The target is the DUF2605 domain-containing protein from Cuspidothrix issatschenkoi.

Target sequence: MENSNLSNAQLLKVVLEPLLEDFQYWFDHYEQILENEKIQFMSENEQFDLMQRVKTAKNQLITAKMLFAATNEQAGIDMTTVTSWHQLVTECWSVGMRLGLSKESSSI

Starting minibinder: RERLRRLRREARRGRRFIRRRSRDPEFNRWSDERFDIIEDVIERLLEQGADPDQELVMAIIFLLDFILGTAMMIFLLNNN

Co-folded model of the target and the binder:
């Protein structure tokens, strides 16, 4: 009889695949924004710092995705690192929300 | 166990919210795929009866947060 129980590691793999895709999407998105738009509520240093952190995280993610694929999705992803990437995406989303609110204010 | 049931309720609520507001078939497919993953994993963990690793719980929370955060960003940009 086939065993339907998946291990925590196998379930983690199932969740991590789309999670890594979503990180890549948002890092690519905000890298483009931070490189191509002046964000009026950020100083030049603040915007440059965020952009550099996004670029660093994007490079880390590319390496992690390659290792994840090469090790049959068993190794190379530290959840402490994933937590730091999530914190960075949350920071980027906060910036995106302020950009959206700025547009709404100027249209009043 | 209660945490897993709460996450399942939050995922179902989030799916309903998105289905009411989004008519974008690509986003709906993207979000439904992820909600399906979340609910399937939670159901398997509930069937096993054992407490899941905190790493797995964290990953589920992050994926749910991505779906909802992505929806919020899209709705903000598209509905305003």
């Amino acid at each position: 009889m086939e065993n339907s129980n998946l291990s925590n590691a196998q379930l983690l793999k199932v969740v991590l695949e789309p999670l890594l895709e979503d990180f890549q999407y948002w890092f690519d998105h905000y890298e483009q924004i931070l490189e191509n738009e002046k964000i009026q509520f950020m100083s030049e240093n603040e915007q440059f710092d965020l952009m550099q952190r996004v670029k660093t995280a994007k490079n880390q993610l590319i390496t992690a995705k390659m290792l994840f694929a090469a090790t049959n999705e068993q190794a190379g992803i530290d959840m402490t690192t994933v937590t730091s990437w999530h914190q960075l995406v949350t920071e980027c989303w906060s910036v995106g929300m302020r950009l959206g609110l700025s547009k709404e204010s100027s249209s009043i | 166990r209660e945490r897993l049931r709460r996450l399942r309720r939050e995922a179902r609520r989030g799916r309903r919210f998105i289905r009411r507001r989004s008519r974008d078939p690509e986003f709906n497919r993207w979000s439904d795929e992820r909600f399906d993953i979340i609910e399937d994993v939670i159901e398997r963990l509930l069937e096993q009866g054992a407490d899941p690793d905190q790493e797995l719980v964290m990953a589920i929370i992050f994926l749910l947060d991505f779906i909802l955060g992505t929806a919020m960003m899209i709705f903000l940009l598209n509905n305003n």

All structures and binding outcomes here are computer predictions, not laboratory measurements.

The binder's Glu55 rests on target Met79, and its Ala59 on target Val15. What does Glu55→Phe/Ala59→Gly do?

Predicted binding is essentially unchanged, so the starting design remains the incumbent, the best so far, on which each variant is built and against which it is judged. Phe55 reaches target Leu12, Ile77 and Val82, among others, while Gly59 only grazes Val15. Added packing may offset a helix-loosening glycine.

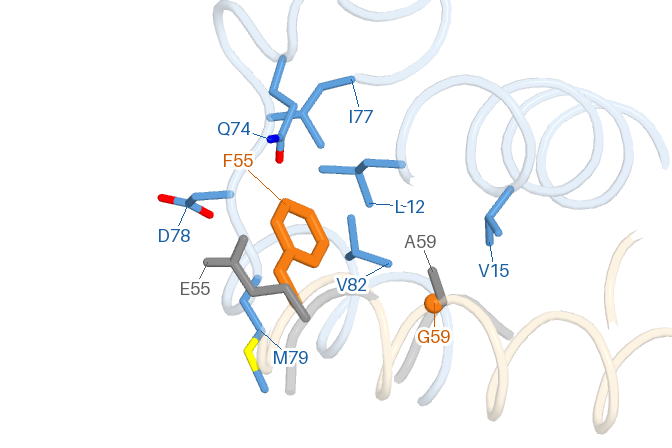
Glu55→Phe/Ala59→Gly, with old side chains gray, new ones orange, and target residues, including Leu12, Val15 and Met79, blue. The close-ups each come from a single predicted structure, whose polar contacts are dashed; the discussion ignores those that don't recur across predictions.

What follows from Arg34→Thr/Phe66→Arg, when Arg34 forms salt bridges with target Glu21 and Asp22, and Phe66 lies among target Leu19, Phe23, Trp26 and Trp93?

Predicted affinity is lower. Thr34 keeps only a contact with target Pro18, while Arg66 pairs with Asp22 but leaves Trp26. Either the lost salt bridges or a charge in a largely nonpolar pocket could be responsible.

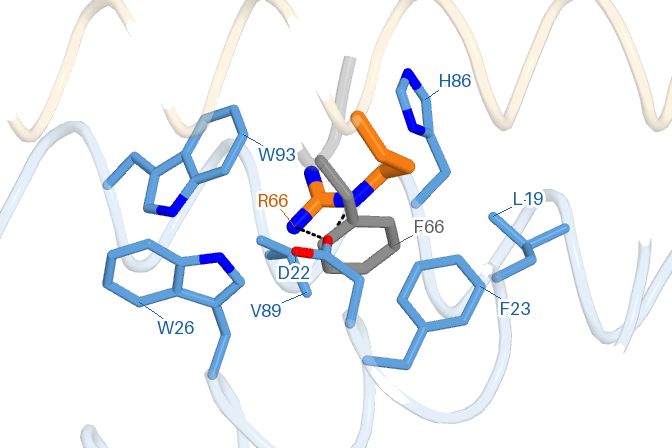
Phe66→Arg among target Leu19, Asp22, Phe23, Trp26 and Trp93.

Binder Gln48 hydrogen-bonds to the target's Leu6 backbone, and Leu76 leans on target Met97. How does Gln48→Met/Leu76→Gln fare?

Predicted binding holds level, and the incumbent stays. Met48 merely brushes target Ser7, Asn8 and Leu11, as Gln76 does Leu101, suggesting that the original contacts contribute little.

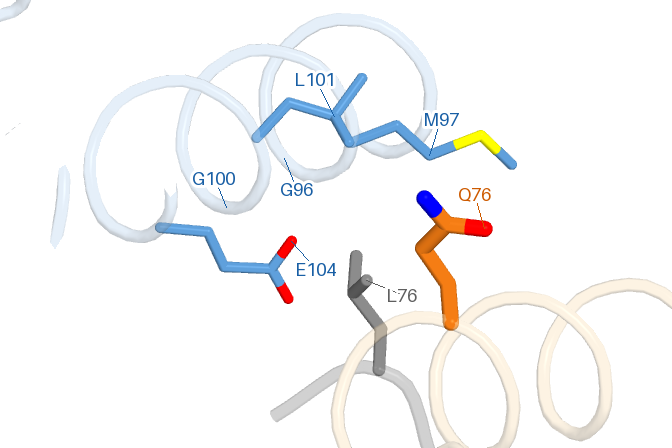
Leu76→Gln near target Met97 and Leu101.

What about Gln48→Ala/Met72→Ile, which replaces the same hydrogen-bonding glutamine and a methionine that skims target Met97?

Predicted affinity is about the same, and neither replacement is kept. Neither new side chain makes a lasting target contact, so the Gln48 hydrogen bond again looks dispensable.

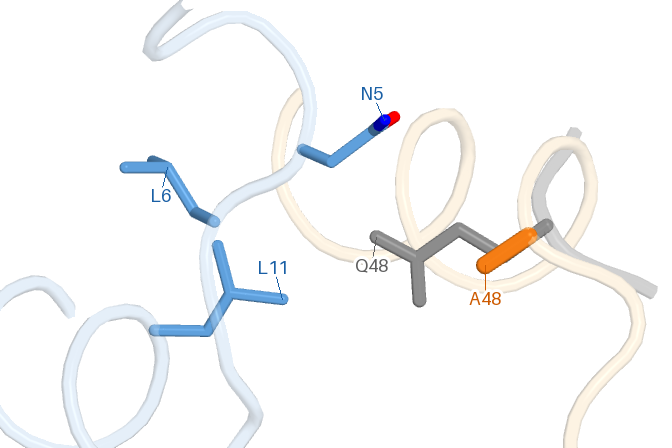
Gln48→Ala near target Asn5, Leu6 and Leu11.

Binder Glu55 touches target Met79, while Leu77 has no consistent partner. What comes of Glu55→Ala/Leu77→Tyr?

A predicted gain makes this variant the incumbent, and both replacements carry forward. Ala55 still touches target Met79 and Tyr77 finds no stable contact, though binder Arg44 now meets target Leu11. The contacts do not clearly explain the gain. Alanine may help by favoring the helix and removing a charge beside methionine, but neither replacement can be credited alone.

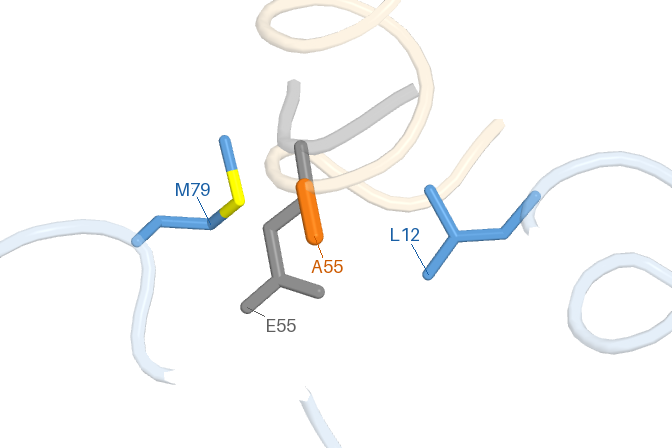
Glu55→Ala beside target Leu12 and Met79.

With binder Arg44 against target Leu11 and Asp65 against target His86, what does Arg44→Tyr/Asp65→Gly bring?

Predicted binding is reduced. Tyr44 lies against target Leu6 and Leu11 and hydrogen-bonds to the Leu6 backbone, whereas Gly65 loses His86. Since the tyrosine adds contacts, the likelier cause is glycine, which removes a side chain and may destabilize the binder's third helix.

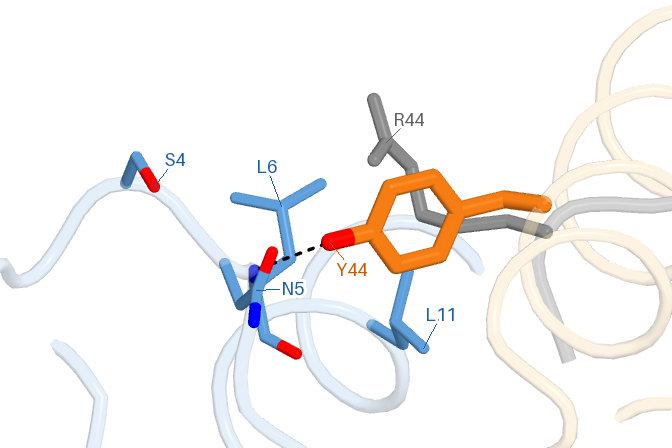
Arg44→Tyr beside target Leu6 and Leu11.

Asp53, in a binder loop, touches target Asn8, and Thr70 hydrogen-bonds to target Trp26. How does Asp53→Ser/Thr70→Ala compare?

The result is a predicted loss. Ser53 stays on target Asn8 and adds a backbone hydrogen bond. Ala70 still touches target Trp26 but has no hydroxyl to bond with it, which is the more plausible cost.

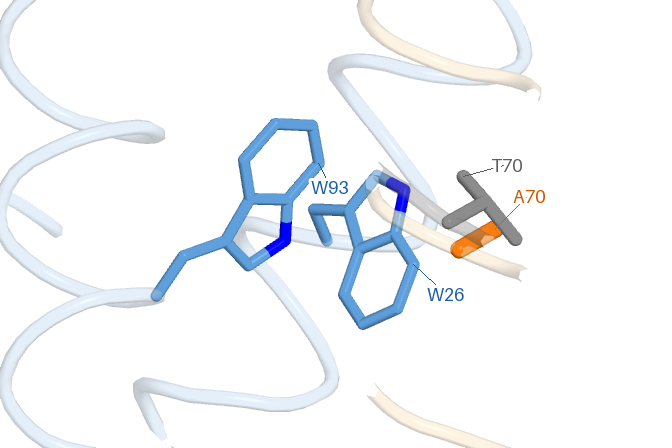
Thr70→Ala beside target Trp26 and Trp93.

What is the effect of Arg44→His/Leu76→Gln, at positions contacting target Leu11 and Met97, respectively?

Predicted affinity hardly moves, leaving the incumbent in place. Both contacts survive, and His44 and Gln76 hydrogen-bond to the target backbone at Leu6 and Met97. At the ends of the interface, such bonds may do little more than replace bonds to water.

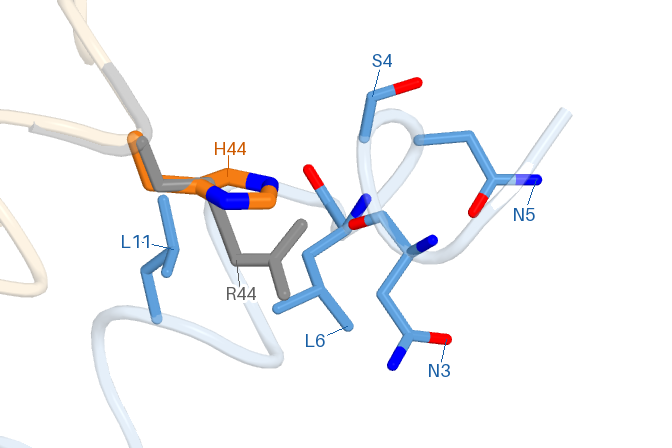
Arg44→His near target Asn5, Leu6 and Leu11.

Binder Met58 lightly touches target Met79 and Thr83, while Leu63 nestles against target Val15, Pro18 and Leu19. What happens with Met58→Trp/Leu63→Trp?

Predicted affinity is far lower. No reliable bound arrangement emerges, so new contacts cannot be assigned. Tryptophan may be too bulky for the space Leu63 fills, although Trp58 could also contribute.

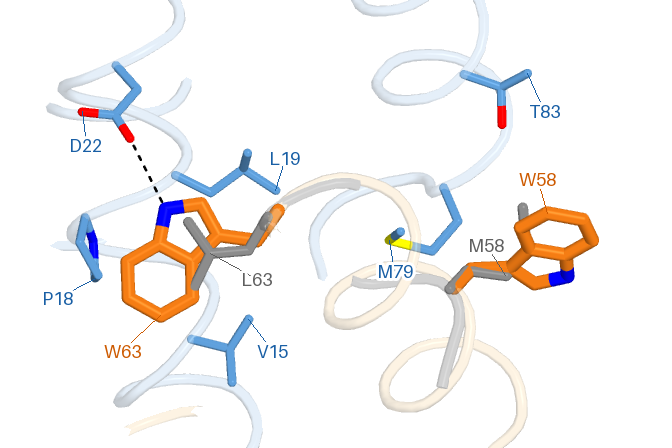
Met58→Trp/Leu63→Trp with target Val15, Pro18, Leu19, Met79 and Thr83.

How does Arg44→Pro/Asp65→Leu fare, replacing the residues that meet target Leu11 and His86?

The predicted loss is large. Pro44 scarcely reaches target Asn3, and Leu65 only skims His86 and Trp93. Proline lacks the backbone NH a helix needs and probably distorts the binder's second helix. Losing Asp65 may matter too, as both variants without it fare worse.

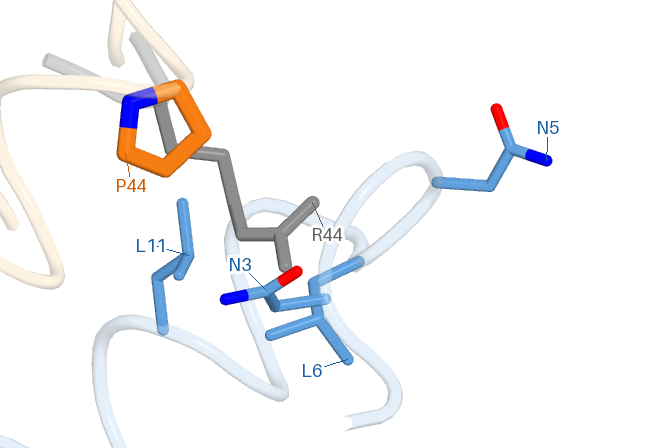
Arg44→Pro near target Asn3, Leu6 and Leu11.

Binder Arg44 meets target Leu11, and Phe66 occupies the pocket lined by target Leu19, Phe23, Trp26 and Trp93. What does Arg44→Tyr/Phe66→Met do?

Predicted binding is improved, and this variant becomes the incumbent. Tyr44 again covers target Leu6 and Leu11, taking over the backbone hydrogen bond from binder Gln48. Met66 keeps most pocket contacts, and binder Trp30 gains a hydrogen bond to target Asp22. Tyrosine's broader contact, methionine's flexible fit or both may account for the gain, which also points to Gly65 as the earlier problem.

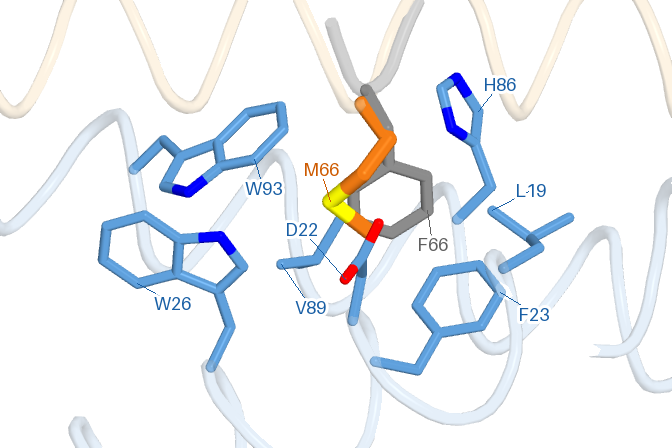
Phe66→Met among target Leu19, Phe23, Trp26 and Trp93.

What follows from Ile37→Thr/Met73→Leu, when Ile37 sits on target Val15 and Met73 among target Trp26, Trp93, Gly96 and Met97?

Predicted binding is sharply reduced, and the binder cannot be placed with confidence. A polar threonine may suit target Val15 poorly, or branched leucine may fit less well than methionine. This variant alone cannot separate the two.

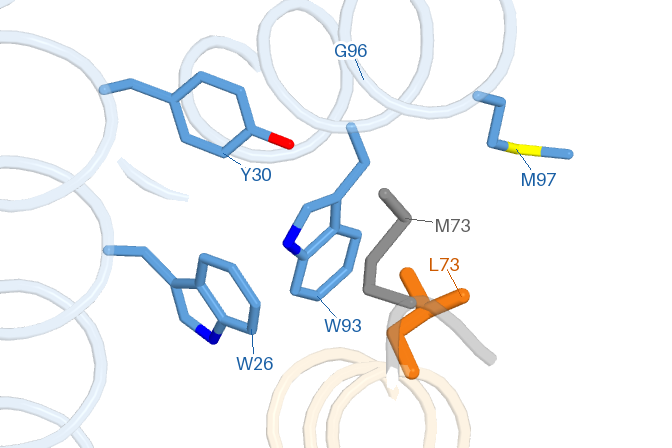
Met73→Leu, overlaid on the incumbent's pose, with target Trp26, Trp93 and Met97.

What if that replacement comes as Met72→Ala/Met73→Leu, where Met72 only grazes target Met97?

Predicted affinity is essentially unchanged, and the incumbent stands. Leu73 keeps all of Met73's partners, Ala72 remains marginal, and binder Tyr77 and Asn80 pick up hydrogen bonds. Leucine seems tolerated, which implicates Thr37 in the preceding loss.

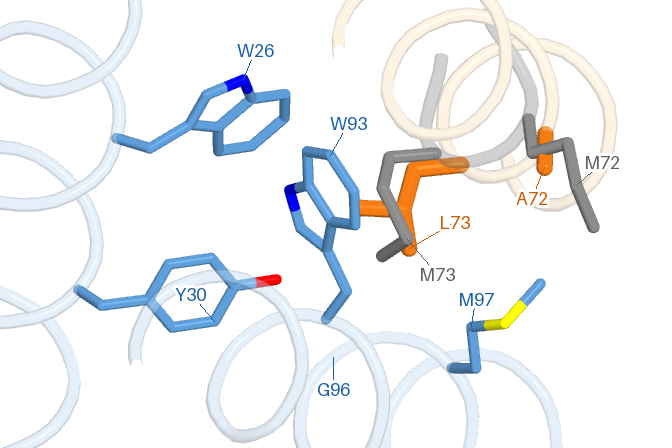
Met72→Ala/Met73→Leu near target Trp26, Trp93, Gly96 and Met97.

Binder Met58 sits at the fringe of target Met79 and Thr83, and Asn78 has no regular target contact. How does Met58→Gln/Asn78→His compare?

There is no clear predicted gain or loss, so neither is kept. Gln58 settles against target Met79, and His78 remains unengaged. Both positions seem peripheral enough to accept these polar side chains.

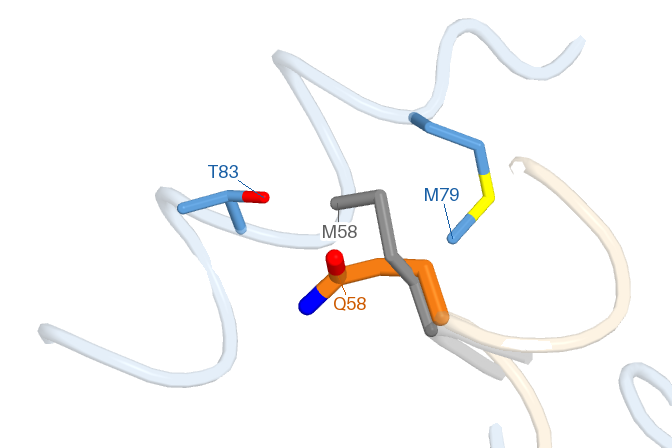
Met58→Gln beside target Met79 and Thr83.

In the incumbent, Asp53 hydrogen-bonds to target Asn8, and Phe62 spans target Leu19, Met79, Val82, Thr83 and His86. What comes of Asp53→Ser/Phe62→Leu?

Predicted binding stays about level, and the incumbent is retained. Ser53 makes a backbone hydrogen bond with target Asn8, while Leu62 holds only Val82 and His86. New packing by binder Met58 and Ile60 may compensate. Tolerance of Ser53 here supports Ala70 as the cause of that pair's earlier loss.

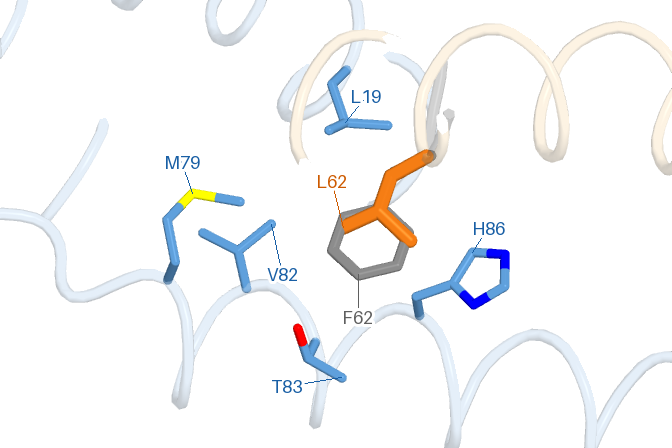
Phe62→Leu among target Leu19, Met79, Val82 and His86.

What does Glu47→Leu/Phe62→Met do, replacing that same ring and a glutamate with no settled target contact?

Predicted affinity is much the same, and neither replacement is adopted. Leu47 finds no partner, and Met62 touches target Val82 and His86. A smaller nonpolar side chain apparently suffices at position 62.

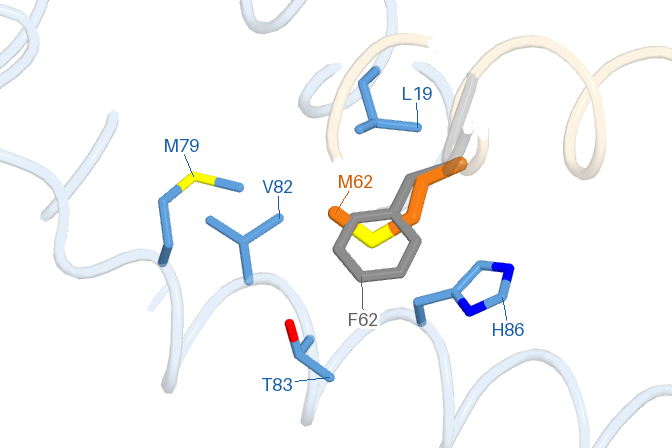
Phe62→Met among target Leu19, Met79, Val82 and His86.

The best design overall carries Arg44→Tyr/Glu55→Ala/Phe66→Met/Leu77→Tyr, with a confidently modelled interface and far higher predicted affinity than the start.

Final sequence: RERLRRLRREARRGRRFIRRRSRDPEFNRWSDERFDIIEDVIEYLLEQGADPDQALVMAIIFLLDMILGTAMMIFLYNNN

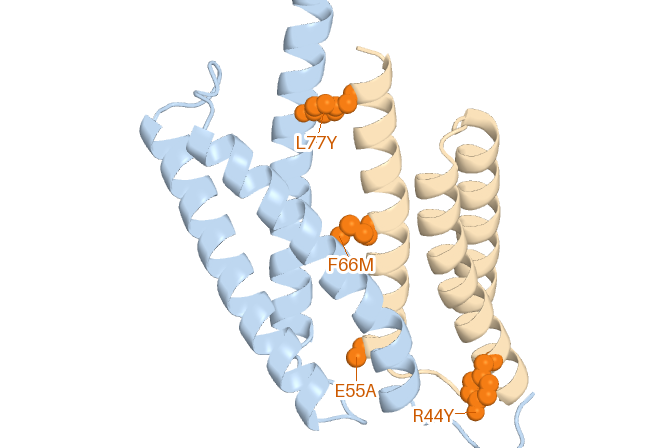
The final complex, with the target pale blue, the binder pale orange and side chains that differ from the start as orange spheres.

Against this target, the predictions favor two intact helices presenting a mostly nonpolar face. Binder Ile37 and Leu63 meet target Val15, while Met66 and Met73 lie against target Trp26 and Trp93. Position 62, facing target Val82 and His86, accepts phenylalanine, leucine or methionine, and position 73 also accepts leucine. Tyr44, on target Leu6 and Leu11, is favored together with Met66, as is Ala55 with Tyr77. The polar contacts that appear worth keeping are Arg34 with target Asp22, Asp65 with target His86, and Thr70 with target Trp26, whereas extra hydrogen bonds at the edges seem to add little alone. As far as paired replacements can show, the predictions disfavor arginine at 66, a polar residue at 37, tryptophans at 58 and 63 together, and helix breakers at 44 or 65.